Target: Peptidase M15A C-terminal domain-containing protein, from Bacteroidota.

Target sequence: MQLTQNFTKSEFDSKDGAVMPQEVLKNIKELARNLQVLRDVLGKRITINSGYRSPAYNAQIRGAASNSQHMYGRAADIVVQGIAPEKVAQTIETLIAQGKMKQGGLAVYDSFVHYDIRGVKARWDYRLKKK

Starting binder: QSDKERIRELIRRIEAVLADGGAKLAAAVAAHGGSEADFREALSSLRRLRELLKKILNEPDEMIIAEAFDSAQDQNLSKHRDVFRDLL

A model of the two together, with the target as the first chain:
């Protein structure tokens, strides 16, 4: 199922193959539209390392979080081809400030960026490597 | 059980796996048909996850804790999910 020019539903599917609930799919469509804006600006392939996470998928890992935007289809952990996580996050921040991407959670890790459309600003940086 | 309590428990479990020199991890990797390279990768993933979890414990915002905990587990455990399900 094509969601936007560059994103399909299958790229956001839970890794356990669980059926995506319809309310989650509505959120994934909105998330994909936001990621398409980023894709158009950066001009590089975006890989979805993780999108929707089903409750059953989270139950396979001990200590599963009590609440996650991924469980609602509002979050993606992404890698952008040839662009460091810091630059990806900065670009998203600029696009949010311009009103071109929806406000939400934005975080930087050593190898990926977390973005979500929760509607409320949240920022964190869990890079382990020294800059 | 709070997310911080869940994080502390997972750190304790990871530390137990690491404390025996990774012997249980090596056995679990081998039982799933994995190579020595798979073992080294899984070991590195556990060490990285432990360090991430320690940082997350210092976070004051509960919503950030929940999200970061979820992502840390997924990004570090998913490739060897069957192995880690047996051990953790």
């Amino acid at each position: 199922m094509q969601l936007t020019q560059n994103f399909t539903k299958s790229e956001f599917d839970s890794k356990d193959g669980a059926v995506m609930p319809q309310e989650v799919l509505k959120n994934i469509k909105e998330l994909a539209r936001n990621l398409q804006v980023l894709r158009d600006v950066l001009g590089k392939r975006i890989t979805i390392n993780s999108g929707y996470r089903s409750p059953a998928y989270n139950a396979q890992i001990r200590g599963a979080a009590s609440n996650s935007q991924h469980m609602y289809g509002r979050a993606a952990d992404i890698v952008v081809q040839g662009i460091a996580p810091e630059k990806v996050a900065q670009t998203i921040e600029t696009l949010i400030a311009q009103g071109k991407m929806k406000q939400g959670g934005l975080a930087v890790y050593d190898s990926f960026v977390h973005y979500d459309i929760r509607g409320v600003k949240a920022r964190w940086d869990y890079r382990l490597k020294k800059k | 059980q709070s997310d911080k309590e869940r994080i502390r428990e997972l750190i304790r479990r990871i530390e137990a796996v690491l404390a025996d020199g990774g012997a249980k991890l090596a056995a679990a990797v081998a039982a799933h048909g994995g190579s020595e390279a798979d073992f080294r990768e899984a070991l590195s993933s556990l060490r990285r996850l432990r360090e991430l979890l320690k940082k997350i414990l210092n976070e004051p915002d509960e919503m950030i804790i929940a999200e970061a905990f979820d992502s840390a587990q997924d990004q570090n455990l998913s490739k060897h999910r069957d192995v880690f399900r047996d051990l953790l």

All structures and outcomes described here were predicted by computation rather than measured.

## Variant 1: S71->D

S71, on binder helix 4, hydrogen-bonded to target D77. The swap S71->D was computed to be highly unfavorable relative to the starting design, which remained the reference. The variant could not be placed reliably on the target, so the role of the added negative charge was unclear.

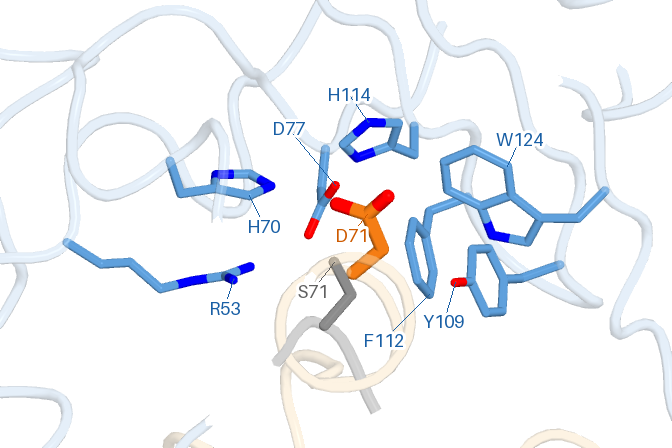
S71->D overlaid on the reference pose, with the old side chain gray, the new one orange and target residues, including R53, D77 and H114, blue. Each close-up shows one of several predicted models, with close polar atoms joined by dashes; only those that persist from model to model count as bonds in the text.

## Variant 2: K55->Y and D74->L

K55->Y replaced a helix 3 lysine that lay against target Y126 and L128 and bonded to the R127 backbone. D74->L replaced a helix 4 aspartate that formed salt bridges with target K15 and R53 and hydrogen bonds with S50 and Y57. The pair greatly underperformed the reference in silico and gave no dependable pose. Leucine cannot make those polar contacts, although neither swap could be blamed individually.

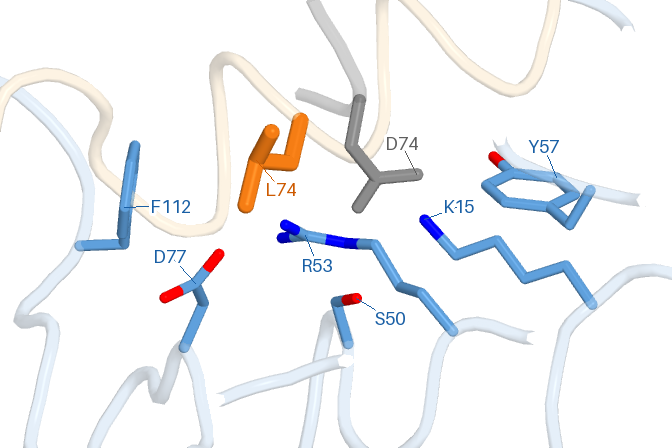
D74->L overlaid on the reference pose, near target K15, S50, R53 and Y57.

## Variant 3: K55->E

K55->E reversed the charge of the binder residue touching target Y126, R127 and L128. This variant was a better predicted binder and became the reference. E55 kept only the Y126 contact, but binder D70 gained packing against target A65, and binder S71 a hydrogen bond to target R53. The benefit may have come from these helix 4 adjustments.

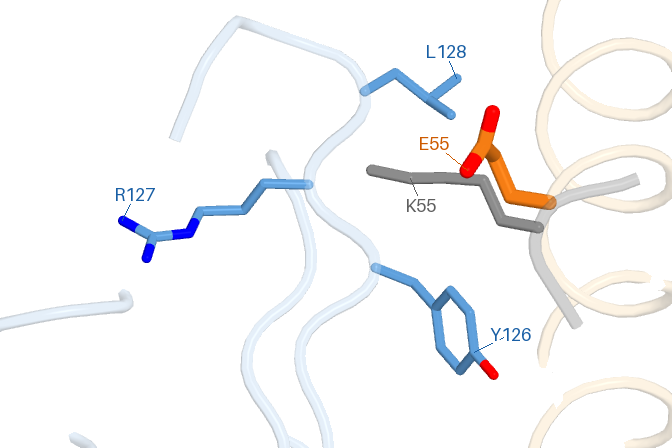
K55->E beside target Y126, R127 and L128.

## Variant 4: R85->K

R85, on binder helix 5, only grazed target Q60. R85->K, which preserved the positive charge, was predicted to be very harmful. No reliable binding mode emerged, and the marginal original contact did not explain so large an effect.

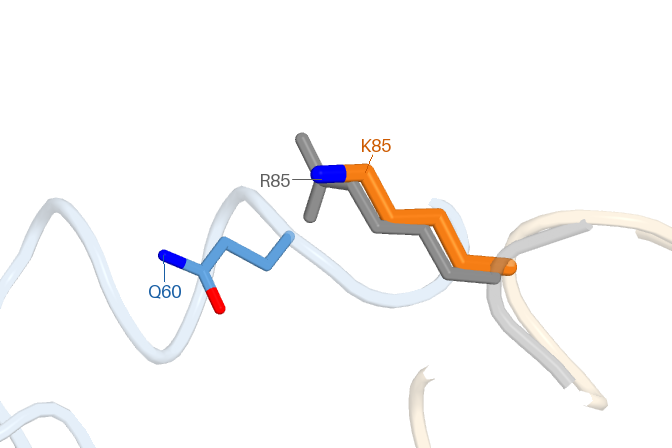
R85->K overlaid on the reference pose, near target Q60.

## Variant 5: I64->W

I64->W enlarged a helix 4 side chain that rested against target W124. The result was a much poorer predicted binder than the reference, with an uncertain placement. The bulky indole may not have fitted the space that isoleucine occupied.

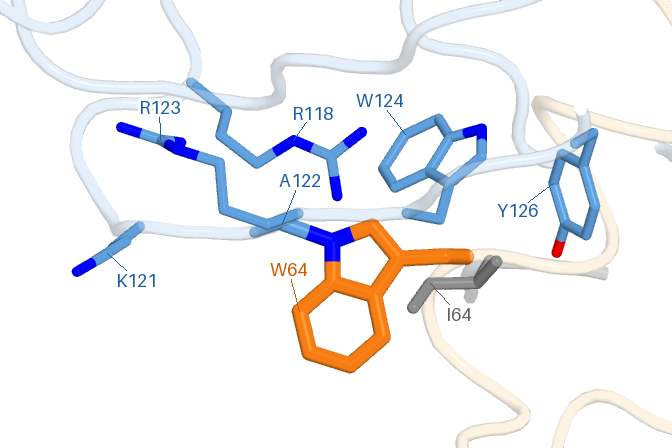
I64->W with target R118, A122, W124 and Y126.

## Variant 6: I64->L and S71->Y

I64->L altered the branching of the binder side chain against target W124, while S71->Y replaced a serine that bonded to target R53 and D77. Together they were computed to be strongly unfavorable, and no trustworthy complex was obtained. Crowding by tyrosine or a poorer fit of leucine could have been responsible; their effects were not separated.

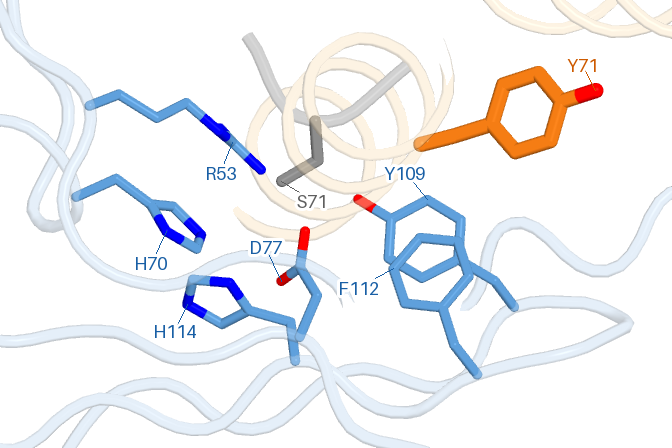
S71->Y overlaid on the reference pose, among target R53, H70, D77 and Y109.

## Variant 7: Q73->H

Q73, on binder helix 4, lightly brushed target loop residues I61, R62 and G63. With Q73->H, the design underperformed in silico by a wide margin. Its position on the target was unresolved, and the glutamine's faint contacts offered no clear explanation.

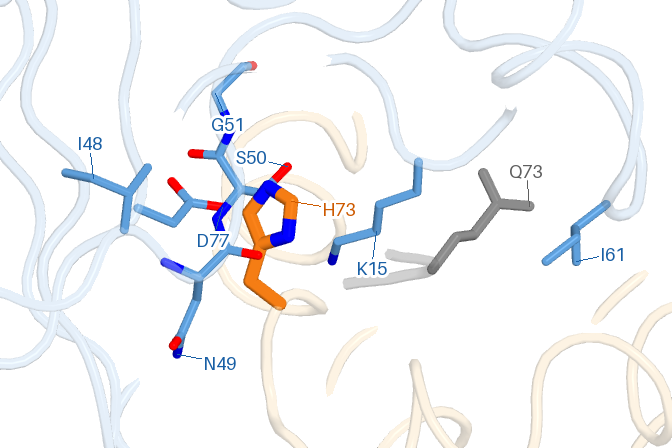
Q73->H overlaid on the reference pose, with target K15, S50, I61 and D77.

## Variant 8: D3->E

D3->E lengthened an acidic side chain on binder helix 1 that hydrogen-bonded to both the backbone and side chain of target S66. The swap was predicted to be severely harmful and left no credible pose. The extra methylene may have moved the carboxylate out of register with that serine.

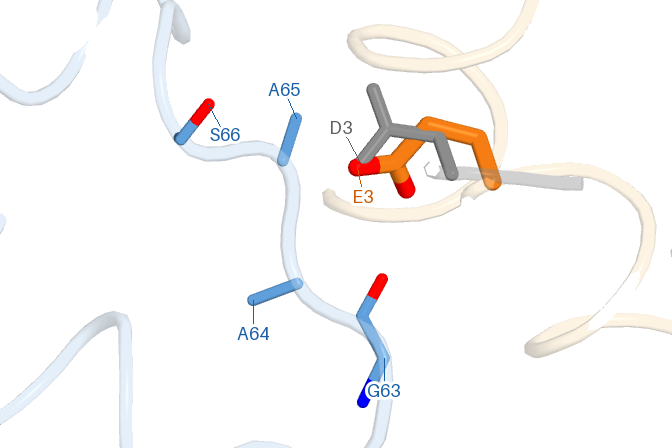
D3->E beside target G63, A64, A65 and S66.

## Variant 9: L52->V

L52, on binder helix 3, nestled against target Y126 and L128. L52->V yielded a poorer predicted binder than the reference. Valine retained the L128 contact but lost Y126, and the bond from binder S71 to target R53 also disappeared. The shorter side chain probably could not span both hydrophobic partners.

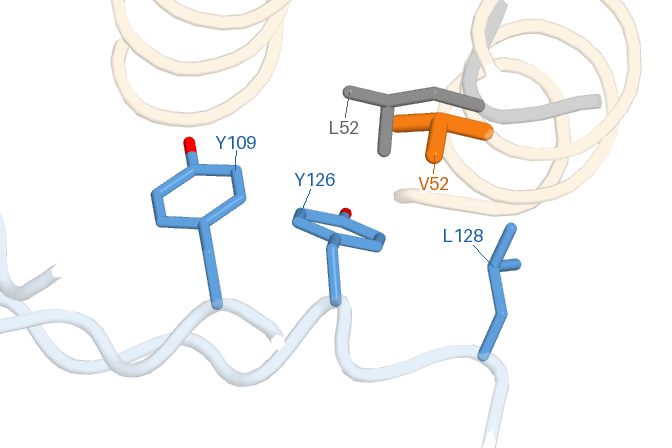
L52->V with target Y109, Y126 and L128.

## Variant 10: E59->K

E59->K reversed the charge of a binder loop residue that hydrogen-bonded to target Y126. It was computed to be highly unfavorable. Lysine lay against the tyrosine without bonding to it, and binder D3, E67 and S71 lost polar contacts with target S66, R118 and R53, respectively. A carboxylate can accept a hydrogen bond from a tyrosine hydroxyl, whereas a charged lysine cannot, and that bond may have helped seat the whole binder.

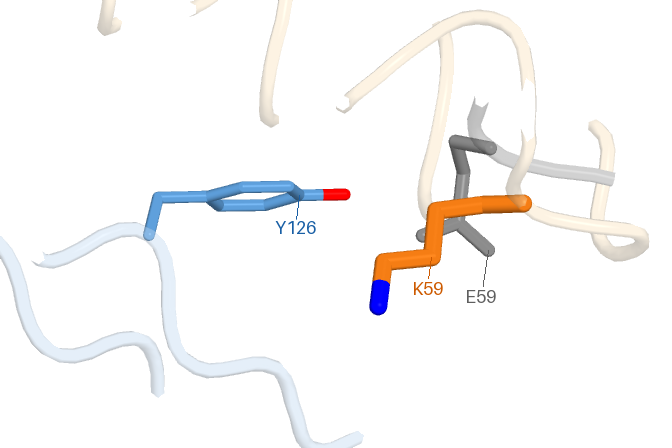
E59->K next to target Y126.

## Variant 11: D74->Q

D74->Q put a longer, neutral amide in place of the binder carboxylate that engaged target K15, S50, R53 and Y57. In silico, the variant badly underperformed the reference, and its binding geometry remained uncertain. Glutamine can hydrogen-bond but cannot form salt bridges, so lost charge pairing with K15 and R53 was a likely cause.

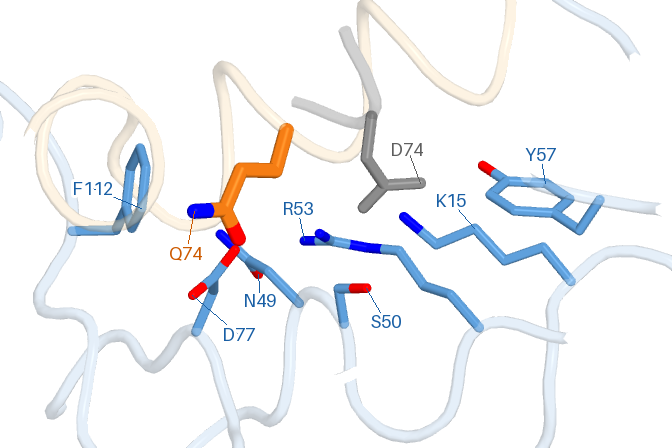
D74->Q overlaid on the reference pose, near target K15, S50, R53 and Y57.

## Variant 12: E55->K and Q73->V

E55->K restored the starting lysine where the binder's glutamate touched only target Y126, and Q73->V replaced the glutamine that skimmed target I61, R62 and G63. The combination outperformed the reference in silico, and both swaps were carried forward.

K55 regained its contacts with target L128 and the R127 backbone, while V73 settled against target I61. Binder R13 no longer sat close to the like-charged target R62, and binder D70 lost its contact with target A65. Since this design differed from the start only at position 73 and ranked above it, valine appeared useful, probably as a compact hydrophobic partner for I61. Whether lysine or glutamate at 55 better suited V73 was not tested.

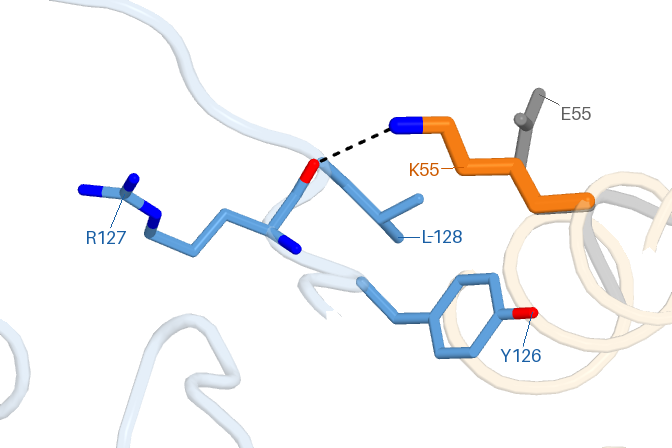
E55->K beside target Y126, R127 and L128.

## Variant 13: D70->H

In the new reference, binder D70 on helix 4 touched target R53, hydrogen-bonded to N58 and S68, and formed a salt bridge with R62. D70->H was predicted to be harmful. The new histidine bonded to target R53 and lay against target S68 and H70, but the N58 and S68 bonds and the salt bridge were gone, as was a bond from binder S78 to target K15. A small anion probably suited this polar, arginine-flanked site better.

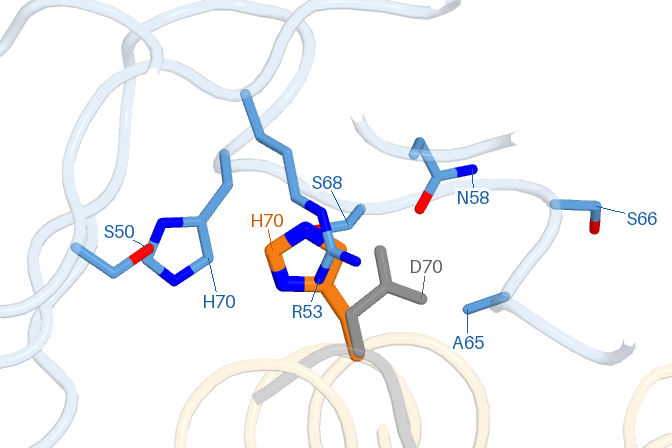
Binder D70->H among target R53, N58, S68 and H70.

## Variant 14: E67->Y

E67, on binder helix 4, formed a salt bridge with target R118, bonded to S68 and the Q69 backbone, and contacted H114 and W124. E67->Y produced a far poorer predicted binder with no well-defined pose. A large neutral ring probably could not reproduce this polar network, even though it removed a negative charge near target D116.

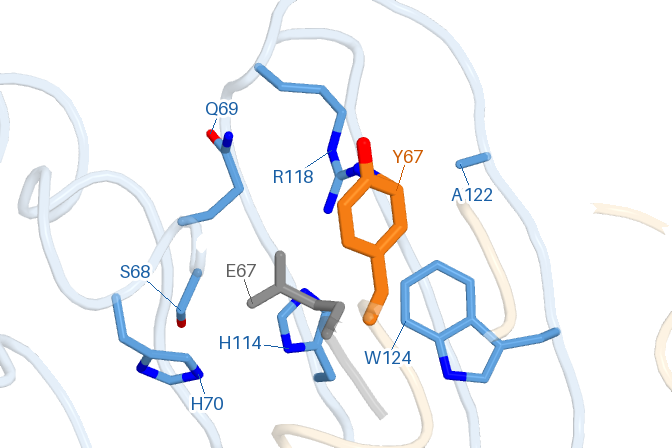
E67->Y with target S68, Q69, H114, R118 and W124.

## Variant 15: D74->Y

D74->Y introduced an aromatic ring where the binder's aspartate paired with target K15 and R53 and bonded to S50 and Y57. The swap was computed to be unfavorable. Tyrosine touched all four residues but made none of those polar bonds. Binder Q75 gained a bond to target D77, while binder S71 lost its contacts with target D77 and F112, and binder S78 its bond to target K15. Packing alone apparently did not compensate for the carboxylate.

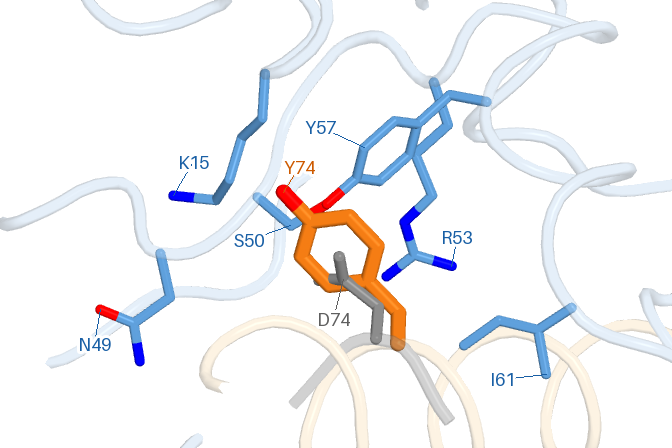
D74->Y among target K15, S50, R53 and Y57.

## Variant 16: S71->D

S71->D was applied to the reference carrying V73, in which the binder's serine bonded to target R53 and D77 and touched F112. Here the swap was predicted to be helpful, and the variant became the reference. D71 formed a salt bridge with target R53 and hydrogen bonds with target H70, Y109 and H114, while binder Q75 gained a bond to target D77. This network presumably outweighed the repulsion between D71 and the nearby D77.

The same swap had been highly unfavorable in variant 1, which differed only in having glutamine at 73. Valine may have helped seat helix 4 so that the aspartate could reach its partners, although the earlier variant gave no reliable structure for comparison.

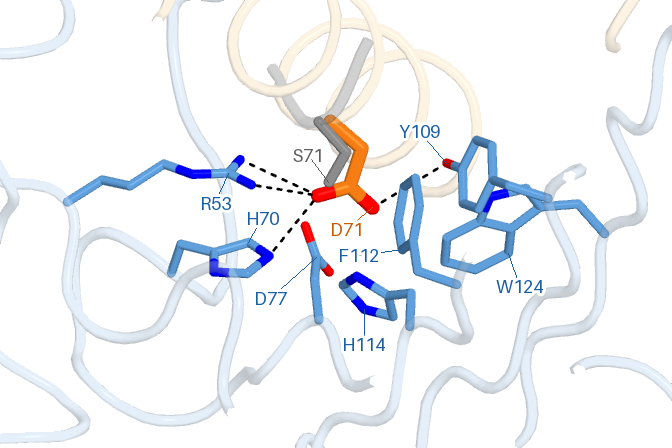
S71->D among target R53, H70, D77, Y109 and H114.

## Variant 17: D71->Q

D71->Q neutralized and lengthened the binder side chain that engaged target R53, H70, Y109 and H114 close to D77. This design substantially underperformed in silico. Glutamine bonded to target H70, D77 and H114 but lacked the R53 salt bridge and the Y109 hydrogen bond. Binder K55 and D70 also lost bonds to target R127 and R53, respectively, and binder D74 its packing against target Y57. The added length and missing charge may have unsettled the wider interface.

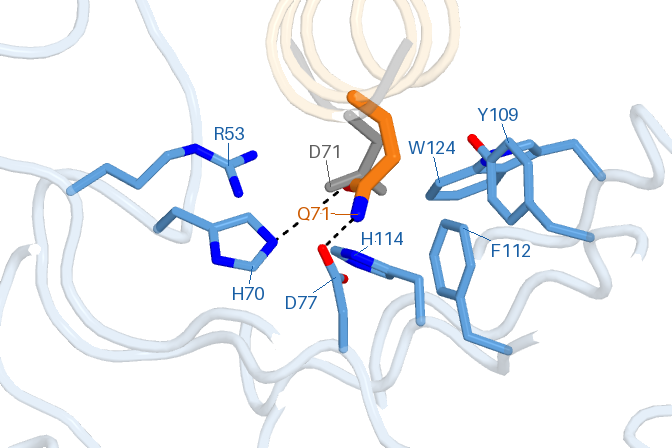
D71->Q with target R53, H70, D77, Y109 and H114.

## Variant 18: D71->K

D71->K placed a positive charge where the binder's aspartate paired with target R53 and sat near target D77. A much poorer predicted binder resulted. Lysine formed a salt bridge with D77 and bonded to target H70 and H114, but gave up the R53 pairing and the Y109 bond. Binder K55 lost its contacts with target R127 and L128, and binder D70 its backbone bond to target R53. Pairing with D77 seemed a poor exchange for the network made by the short acid.

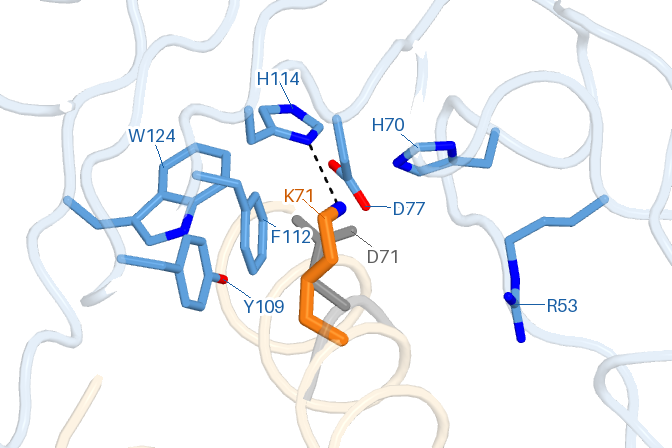
D71->K with target R53, H70, D77, F112 and H114.

## Final design and target preferences

Variant 16 was the best design overall. It differed from the start by S71->D and Q73->V and was a far better predicted binder, with a confidently modelled interface.

Final binder: QSDKERIRELIRRIEAVLADGGAKLAAAVAAHGGSEADFREALSSLRRLRELLKKILNEPDEMIIAEAFDDAVDQNLSKHRDVFRDLL

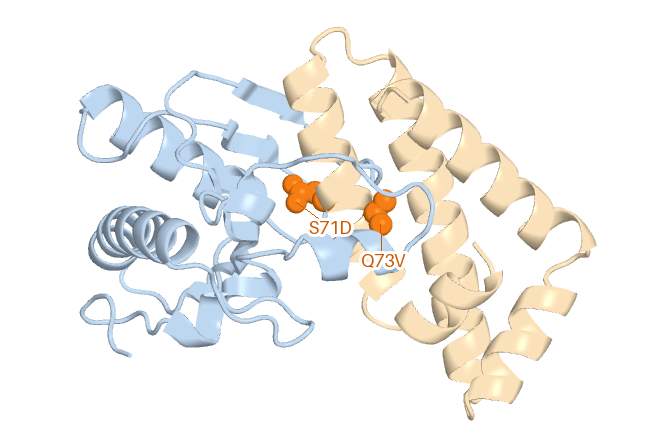
The final complex, with the target pale blue, the binder pale orange and the changed side chains, D71 and V73, as orange spheres.

The predictions favored a binder whose helix 4 presents carboxylates at 67, 70, 71 and 74. In the final model, E67 paired with target R118, all three aspartates paired with target R53, and D74 also reached target K15. The neutral or positive replacements tried for these acids were all unfavorable, even when they made new contacts. Aspartate at 71 was favored only alongside V73, a small hydrophobic side chain against target I61.

A second patch, target W124, Y126 and L128, favored aliphatic partners at binder L52, I56 and I64, with a hydrogen-bond acceptor at E59. Position 55 accommodated either lysine or glutamate. The predictions argued against shortening L52, reversing the charge of E59, lengthening D71, or placing aromatic rings at 64, 67, 70, 73 or 74. They also favored retaining binder D3 and R85, where even swaps that preserved charge were computed to be very costly.